Mutating a minibinder against an Elusimicrobiota protein

The target was the S-adenosyl-l-methionine hydroxide adenosyltransferase C-terminal domain-containing protein from an Elusimicrobiota bacterium, possibly just one domain of it: MTLQNFSYEIKKLGNKKIVVGKYLFSDSFGNIITSLPEEVLNKNKIERYYLTICYKNKPMFKAKIKKCYADVKEKEFLAYVNSIGYIEVAINKANAYEFLKNKIDLTSSEFWLVYE

The starting design was a 94-residue minibinder: MPRSEEEIERIVELMRRMLRRALREGKPVVPPEALVRRRGRYPLRRARDVEYEVEEGVPARIVYLEPGVPEIVPESEEAVEELLEVFRRWLRRL

Folding the sequences together gives this model.
Amino acid sequence: MTLQNFSYEIKKLGNKKIVVGKYLFSDSFGNIITSLPEEVLNKNKIERYYLTICYKNKPMFKAKIKKCYADVKEKEFLAYVNSIGYIEVAINKANAYEFLKNKIDLTSSEFWLVYE
Amino acid sequence: MPRSEEEIERIVELMRRMLRRALREGKPVVPPEALVRRRGRYPLRRARDVEYEVEEGVPARIVYLEPGVPEIVPESEEAVEELLEVFRRWLRRL
């Protein structure tokens, strides 16, 4: 393998499957690139997923998983697979990094991909 | 917790692939915030009026496919490596 893959953890909590990823970096739009690769999503069942941003073991924010950047209310979190094959978190019409950086420590936060 | 050098280099390798593809195909990419900065120190009136410059003067074109939204194309393999070093330093400060 020549690709640099990031480790992620798979957990089961009750009836839920949880894939845990980490913060990688932010782009110039303030979108958050996570370590969660597209392979952890069943693209035929997108509606059964959501992403929870967790800090100090507390769920802080929830994002809907979308096929692309669309279909959420203004200022609502969303997540989708970006052009390089990783789950990316944004806030519709806002800067997710600027919103988050004063509320949580992104480098010690987790991104829980939850399948119900 | 601080990131290990191993993790930092994995992230840098991901960015290298993005930047090298941009160079070879001539197609702009959205850069990490670490690689561009707003030009000037004064408040701007509209987001579309925001102009950017590449950090440390690294040779890369800035393209605005939408006003106020910087995307970059590195001008050479040397520029890619310069951009990666800027990015690496930023990752170490997180």
């Amino acid at each position: 393998m020549t690709l640099q893959n990031f480790s992620y953890e798979i957990k089961k909590l009750g009836n839920k499957k949880i894939v845990v990823g980490k913060y990688l970096f932010s782009d110039s739009f303030g979108n958050i690139i996570t370590s969660l690769p597209e392979e952890v999503l069943n693209k035929n069942k997108i509606e059964r997923y959501y992403l929870t941003i967790c800090y100090k073991n507390k769920p802080m924010f929830k994002a809907k998983i979308k096929k692309c950047y669309a279909d959420v209310k203004e200022k609502e979190f969303l997540a989708y697979v970006n052009s390089i094959g990783y789950i990316e978190v944004a806030i519709n019409k806002a800067n997710a990094y600027e919103f988050l950086k004063n509320k949580i420590d992104l480098t010690s936060s987790e991104f829980w991909l939850v399948y119900e | 917790m601080p990131r290990s050098e191993e993790e930092i280099e994995r992230i840098v390798e991901l960015m290298r692939r993005m930047l090298r593809r941009a160079l070879r195909e001539g197609k702009p990419v959205v850069p990490p915030e670490a690689l561009v900065r707003r030009r000037g120190r004064y408040p701007l009136r509209r987001a579309r009026d925001v102009e950017y410059e590449v950090e440390e003067g690294v040779p890369a074109r800035i393209v605005y496919l939408e006003p106020g939204v910087p995307e970059i194309v590195p001008e050479s393999e040397e520029a890619v490596e310069e951009l990666l070093e800027v990015f690496r330093r930023w990752l170490r400060r997180l």

The site centred on the target's Tyr23 to Phe29, a stretch of strand and flanking loops, along with Phe6, Ile84, Tyr86 and Tyr97. The binder met it with two helices, an N-terminal arginine and a loop running through Val30 to Glu33. Every structure and binding outcome here was computed, and none was measured in an experiment. Each variant was built from and compared with the best design so far, called the baseline.

1. R17E, V30I and E33H were evaluated together and greatly helped predicted binding. In the binder's loop, His33 kept the backbone hydrogen bond to the target's Ser26 and the contact with Tyr97, while removing a negative charge near the target's Glu98. Ile30 touched the target's Asp27 and Phe29, as valine had, and Glu17 in the first helix settled against its Leu3. Relief of charge repulsion was a plausible contributor, but no mutation could be credited alone. All three entered the baseline.

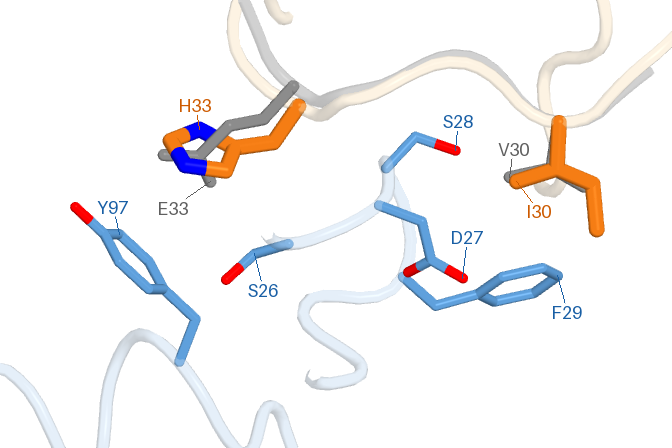
E33H and V30I near the target's Ser26, Asp27, Phe29 and Tyr97, with old side chains gray, new ones orange and target residues blue. These views use one predicted model apiece and draw its polar contacts as dashes; only those that persist from model to model count as bonds in the text.

2. The model suggested that H33Q enhanced recognition of the target. Glutamine kept histidine's contacts with the target's Ser26 and Tyr97 and added a further hydrogen bond to Ser26. Its flexible, neutral amide probably reached that partner more easily than a ring could. Gln33 was carried forward.

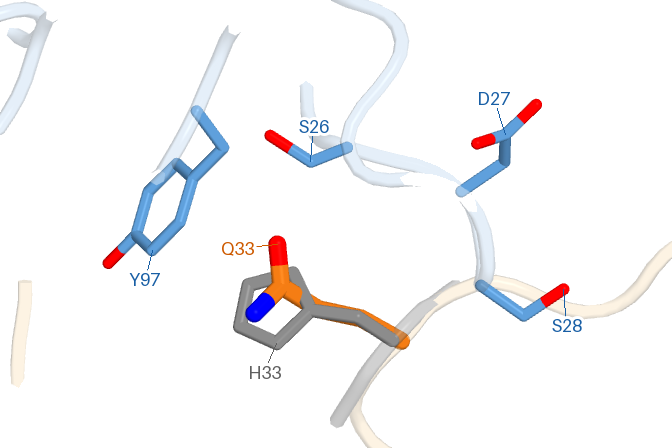
H33Q beside the target's Ser26 and Tyr97.

3. Set against the baseline, L14G was far inferior in predicted binding. Leu14, in the binder's first helix, had rested against the target's Gln4, Phe6, Ile84 and Tyr86. Glycine only grazed the target's Phe25, and the binder adopted a different pose. Removing the side chain probably cost a hydrophobic anchor, and glycine may also have loosened the helix.

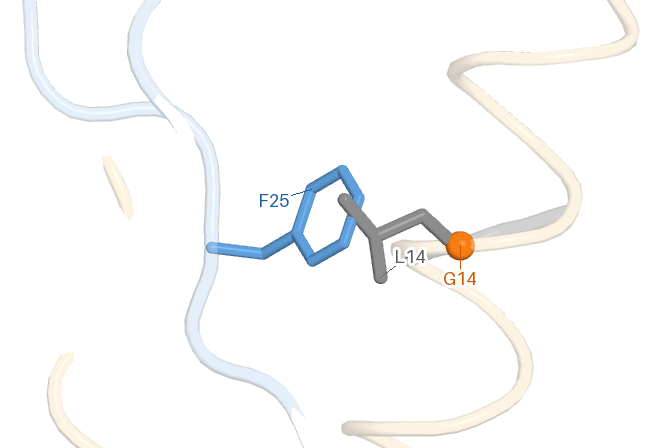
L14G near the target's Phe25, with the old binder laid onto the new pose.

4. The R3Y and Q33F variant was dropped, with much weaker predicted binding. The binder's Arg3 had hydrogen-bonded to the backbone of the target's Tyr23 and Leu24, and Gln33 to its Ser26. With aromatic rings at both polar positions, the model could not place the binder reliably, leaving each mutation's share unclear.

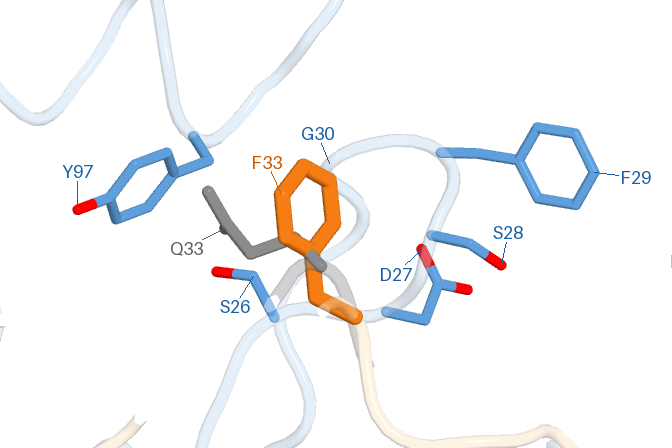
Q33F by the target's Ser26, Asp27 and Tyr97.

5. L14A badly hurt predicted binding, and no trustworthy pose emerged. Alanine suits a helix well, so glycine's flexibility was unlikely to be the whole explanation for variant 3. Both results suggested that the target's patch of Phe6, Ile84 and Tyr86 needed leucine's nonpolar bulk.

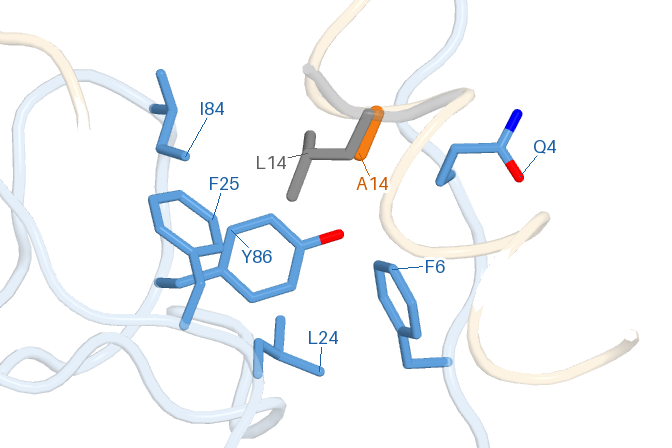
L14A laid onto the earlier design's pose, among the target's Phe6, Ile84 and Tyr86.

6. According to the model, P32I strongly hindered recognition. Isoleucine still touched the target's Phe25, as proline had, but the binder's neighbouring Gln33 lost its backbone hydrogen bond to Ser26 and its packing with Ser26 and Tyr97. A new hydrogen bond from the backbone of the binder's Pro70 to the target's Ser28 did not compensate. Proline's ring probably held the loop in shape.

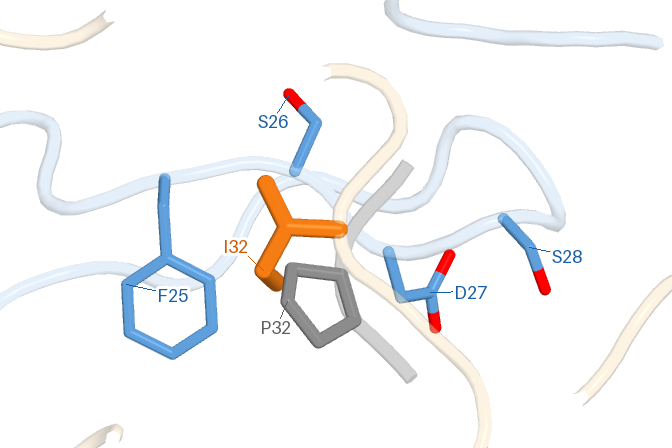
P32I alongside the target's Phe25 to Ser28.

7. The E13F, P31N and L94A variant fell far below the baseline in predicted binding. In the binder, Pro31 had made a backbone hydrogen bond with the target's Ser28, Leu94 had touched its Thr107, and Glu13 had only brushed its Gln4. The new pose was too uncertain to read. A looser loop was one possible cause, but the mutations could not be separated.

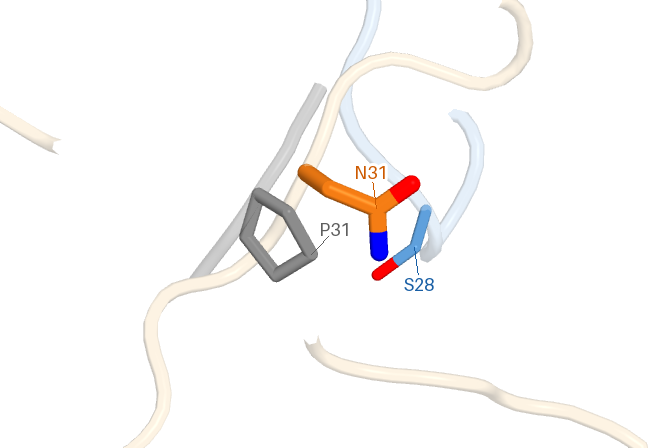
P31N next to the target's Ser28.

8. E13Q brought neither gain nor loss in predicted binding. Glutamine in the binder's first helix made fuller contact with the target's Gln4 than glutamate had, yet neither that contact nor the lost charge seemed to matter much. The baseline kept Glu13.

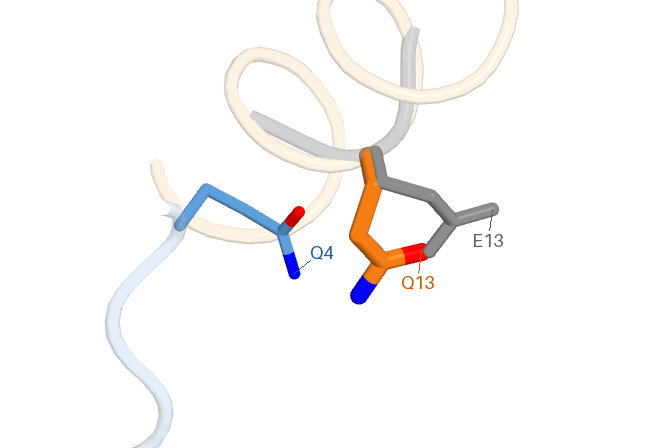
E13Q beside the target's Gln4.

9. F87V hurt predicted binding. Phe87, in the binder's second helix, had lain against the target's Phe25, whereas valine found no lasting contact. The binder's Leu94 also lost touch with the target's Thr107. Valine was still hydrophobic but apparently too short to replace the ring.

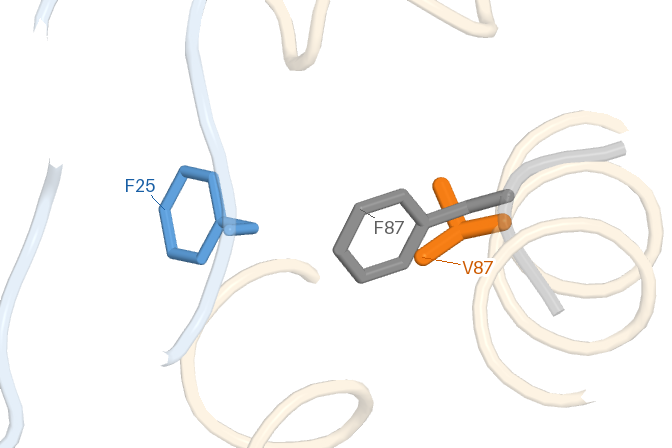
F87V near the target's Phe25.

10. The model suggested that I30F left recognition about the same. The phenylalanine in the binder's loop kept contact with the target's Phe29 but gave up Asp27. The position evidently had room for a larger hydrophobic group without rewarding it, and Ile30 stayed.

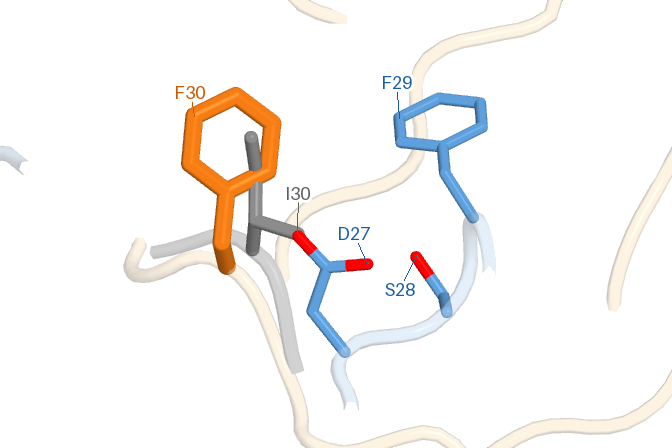
I30F by the target's Asp27 and Phe29.

11. Compared with the baseline, R45E with L94I was superior in predicted binding. At the binder's C-terminus, leucine had touched the target's Thr107, while isoleucine lay against its Tyr23, a ring well suited to nonpolar packing. Loop position 45 had no steady contact before or after. The new packing was the visible difference, although an indirect effect of the charge reversal remained possible. Both mutations joined the baseline.

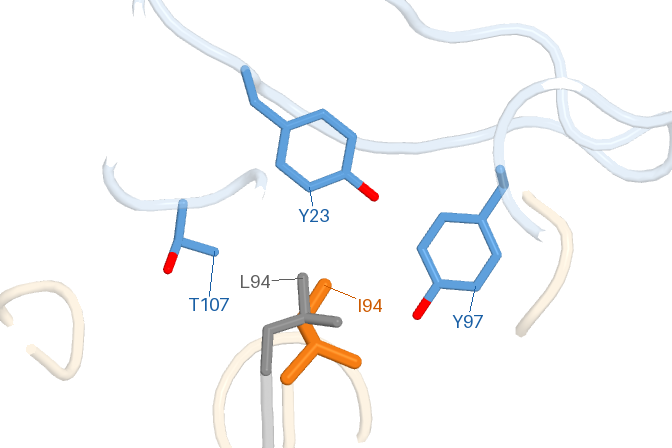
L94I among the target's Tyr23, Tyr97 and Thr107.

12. The M18W and P31K variant was discarded, as it was predicted to bind far worse. Met18 in the binder's first helix had touched the target's Ile84, and Pro31 had paired with the backbone of its Ser28. Tryptophan may have crowded the interface, or lysine may have relaxed the loop, but the model gave no dependable arrangement to check.

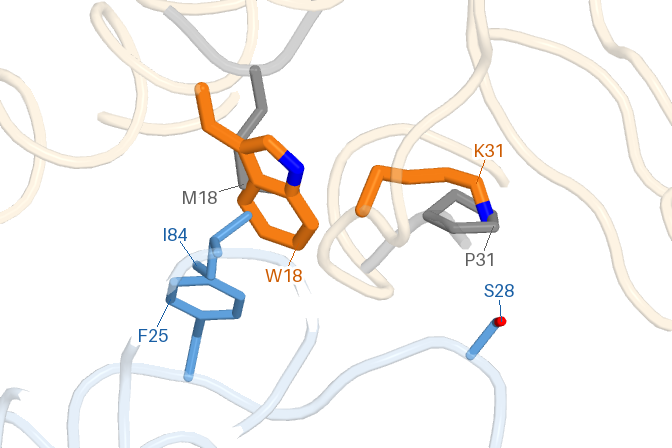
M18W and P31K with the target's Phe25, Ser28 and Ile84.

13. Together, I30G and W90Y sharply reduced predicted binding. Glycine lost the binder loop's side-chain contacts with the target's Asp27 and Phe29. In the second helix, tryptophan had met the target's Phe25, but tyrosine merely skimmed its Tyr23. The binder's Gln33 also lost its extra hydrogen bond to the target's Ser26, and Ile94 moved from Tyr23 to Thr107. Either loss of nonpolar surface could have driven the decline.

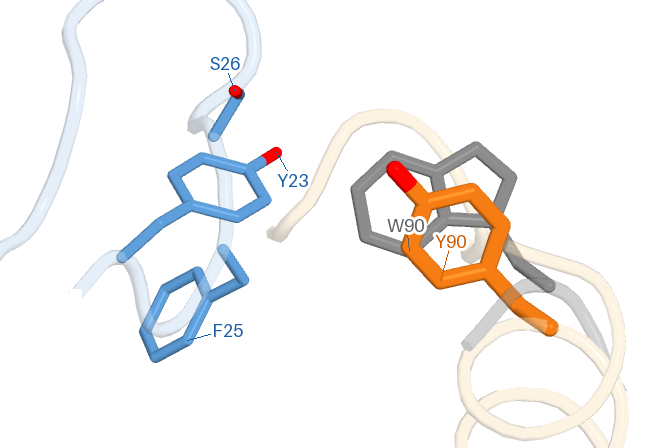
W90Y near the target's Tyr23, Phe25 and Ser26.

14. In the model, P32G greatly impaired recognition. Glycine lost proline's contact with the target's Phe25 and only brushed Ser26 to Ser28. The binder's Gln33 lost its extra bond to the target's Ser26, and Leu14 left Tyr86, though Trp90 gained contact with Tyr97. Both isoleucine and glycine had now disturbed the next residue, supporting the idea that proline organised this loop.

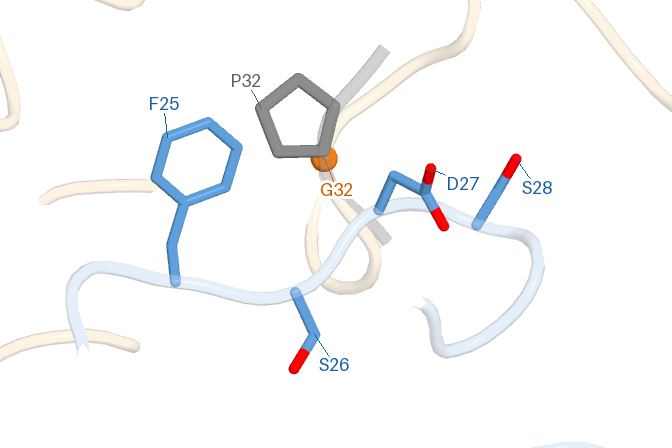
P32G alongside the target's Phe25 to Ser28.

15. Against the baseline, F87Q was far inferior in predicted binding. Like valine, glutamine at this binder position failed to keep contact with the target's Phe25. The larger penalty may have reflected a polar amide placed in hydrophobic surroundings, on top of the missing ring.

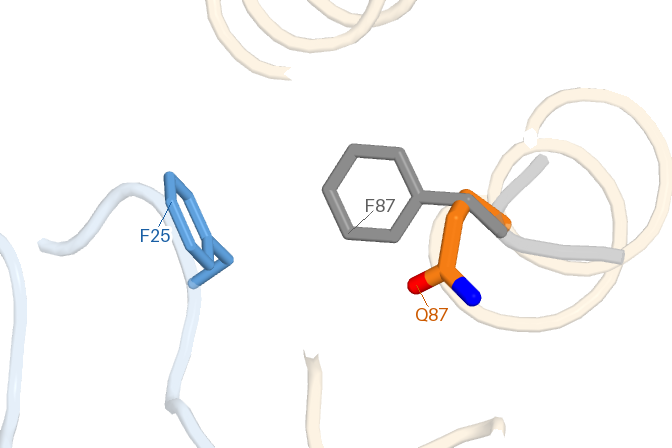
F87Q near the target's Phe25.

16. The E7Y, P31L and L91R variant was set aside, with much poorer predicted binding. The binder's Tyr7, replacing a largely uninvolved glutamate, reached the target's Phe6, Lys22 and Leu24, but Leu31 lost the backbone bond to Ser28 and the pose shifted. Arg91, replacing a marginal leucine contact, hydrogen-bonded to the backbone of the target's Tyr23 and Leu24, while Arg3 lost those same bonds. The new contacts seemingly came at the expense of established ones.

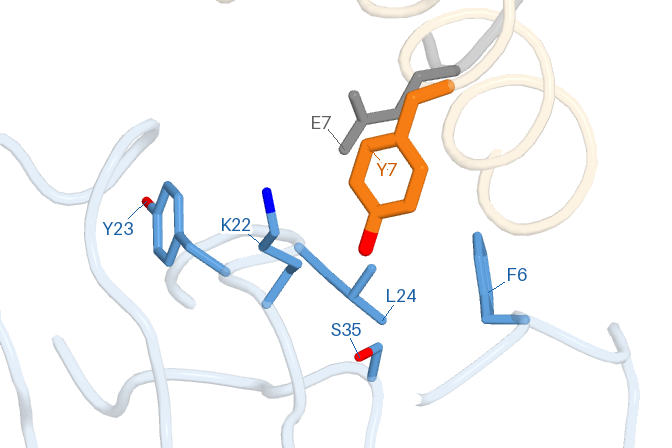
E7Y among the target's Phe6, Lys22 and Leu24.

17. R3L combined with F87H severely hurt predicted binding, leaving the binder's placement unresolved. Leucine's side chain could not donate hydrogen bonds to the backbone of the target's Tyr23 and Leu24, and histidine offered its Phe25 a smaller, more polar ring. Earlier results made the loss of Phe87 a likely contributor, while R3L's own effect remained unknown.

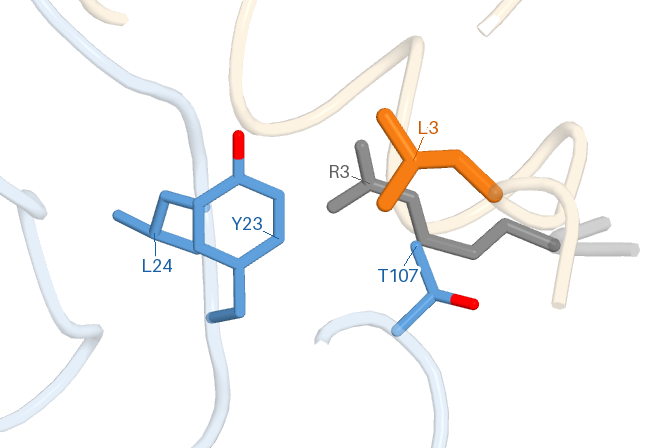
R3L laid onto the earlier design's pose, by the target's Tyr23, Leu24 and Thr107.

18. The model suggested that R3Q with I30A hindered recognition. The binder's Gln3 kept the bonds to the backbone of the target's Tyr23 and Leu24 but lost Thr107, and Ala30 still touched Asp27 and Phe29. The pose shifted, costing the binder's Pro32 its contact with Phe25 and Gln33 its extra bond to Ser26. New salt bridges, from the binder's Glu7 and Arg38 to the target's Lys22 and Glu98 respectively, did not make up the difference. The shorter side chains may have seated the binder less well.

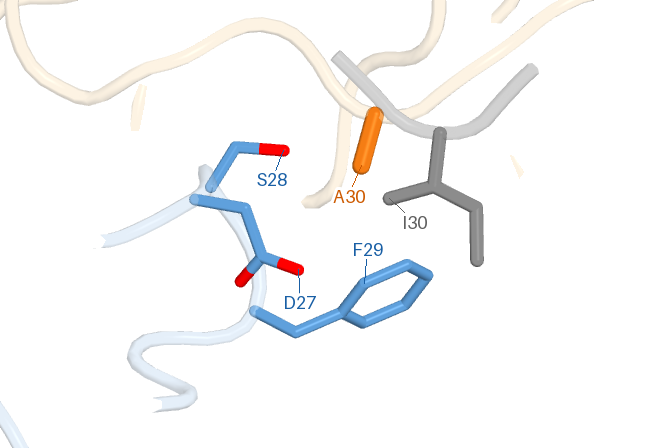
I30A by the target's Asp27, Ser28 and Phe29.

19. L14Q, I30H and L91Y together were far inferior to the baseline in predicted binding, with no reliable pose. The binder's Leu14 and Ile30 had both covered aromatic target residues and became more polar, while Leu91 had made little contact. Glutamine facing the target's Phe6, Ile84 and Tyr86 was a reasonable suspect, given the earlier Leu14 results, but was not tested alone.

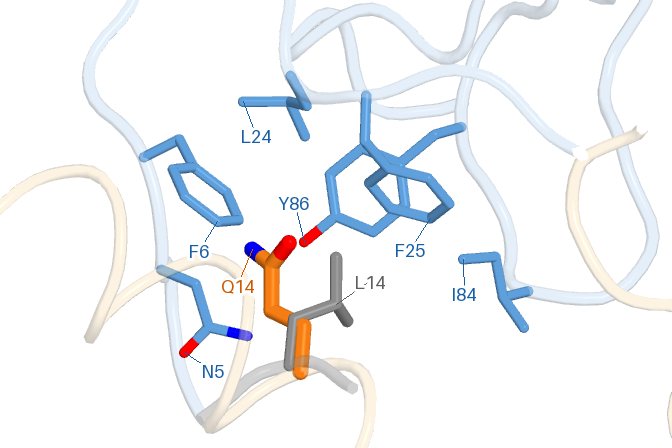
L14Q laid onto the earlier design's pose, among the target's Phe6, Ile84 and Tyr86.

The best design overall was variant 11, carrying R17E, V30I, E33Q, R45E and L94I. It had a confidently modelled interface and far better predicted binding than the start: MPRSEEEIERIVELMREMLRRALREGKPVIPPQALVRRRGRYPLERARDVEYEVEEGVPARIVYLEPGVPEIVPESEEAVEELLEVFRRWLRRI

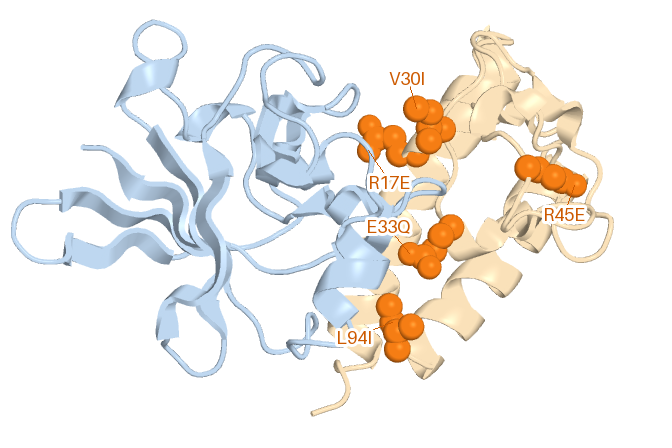
The whole final complex, with the target pale blue, the binder pale orange and side chains that differ from the start as orange spheres.

For this target, the predictions favored hydrophobic packing beside a well-shaped, hydrogen-bonding loop. The clearest anchors were the binder's Leu14, against the target's Phe6, Ile84 and Tyr86, and its Phe87, against Phe25. The binder's Met15, Pro32 and Trp90 also surrounded Phe25. In the loop, the model preferred proline at 32 and the neutral, polar glutamine at 33, bonded to the target's Ser26. Position 30 accepted either isoleucine or phenylalanine against the target's Phe29.

Evidence from combined mutations, and so less certain, favored keeping the binder's Pro31 opposite the target's Ser28, Met18 against Ile84, Arg3 at the backbone of Tyr23 and Leu24, and Ile94 against Tyr23. The predictions argued against shrinking the hydrophobic anchors, making them polar or replacing the loop prolines, and possibly against an acidic residue near the target's Glu98. Extra contacts elsewhere did not rescue variants that disturbed this core.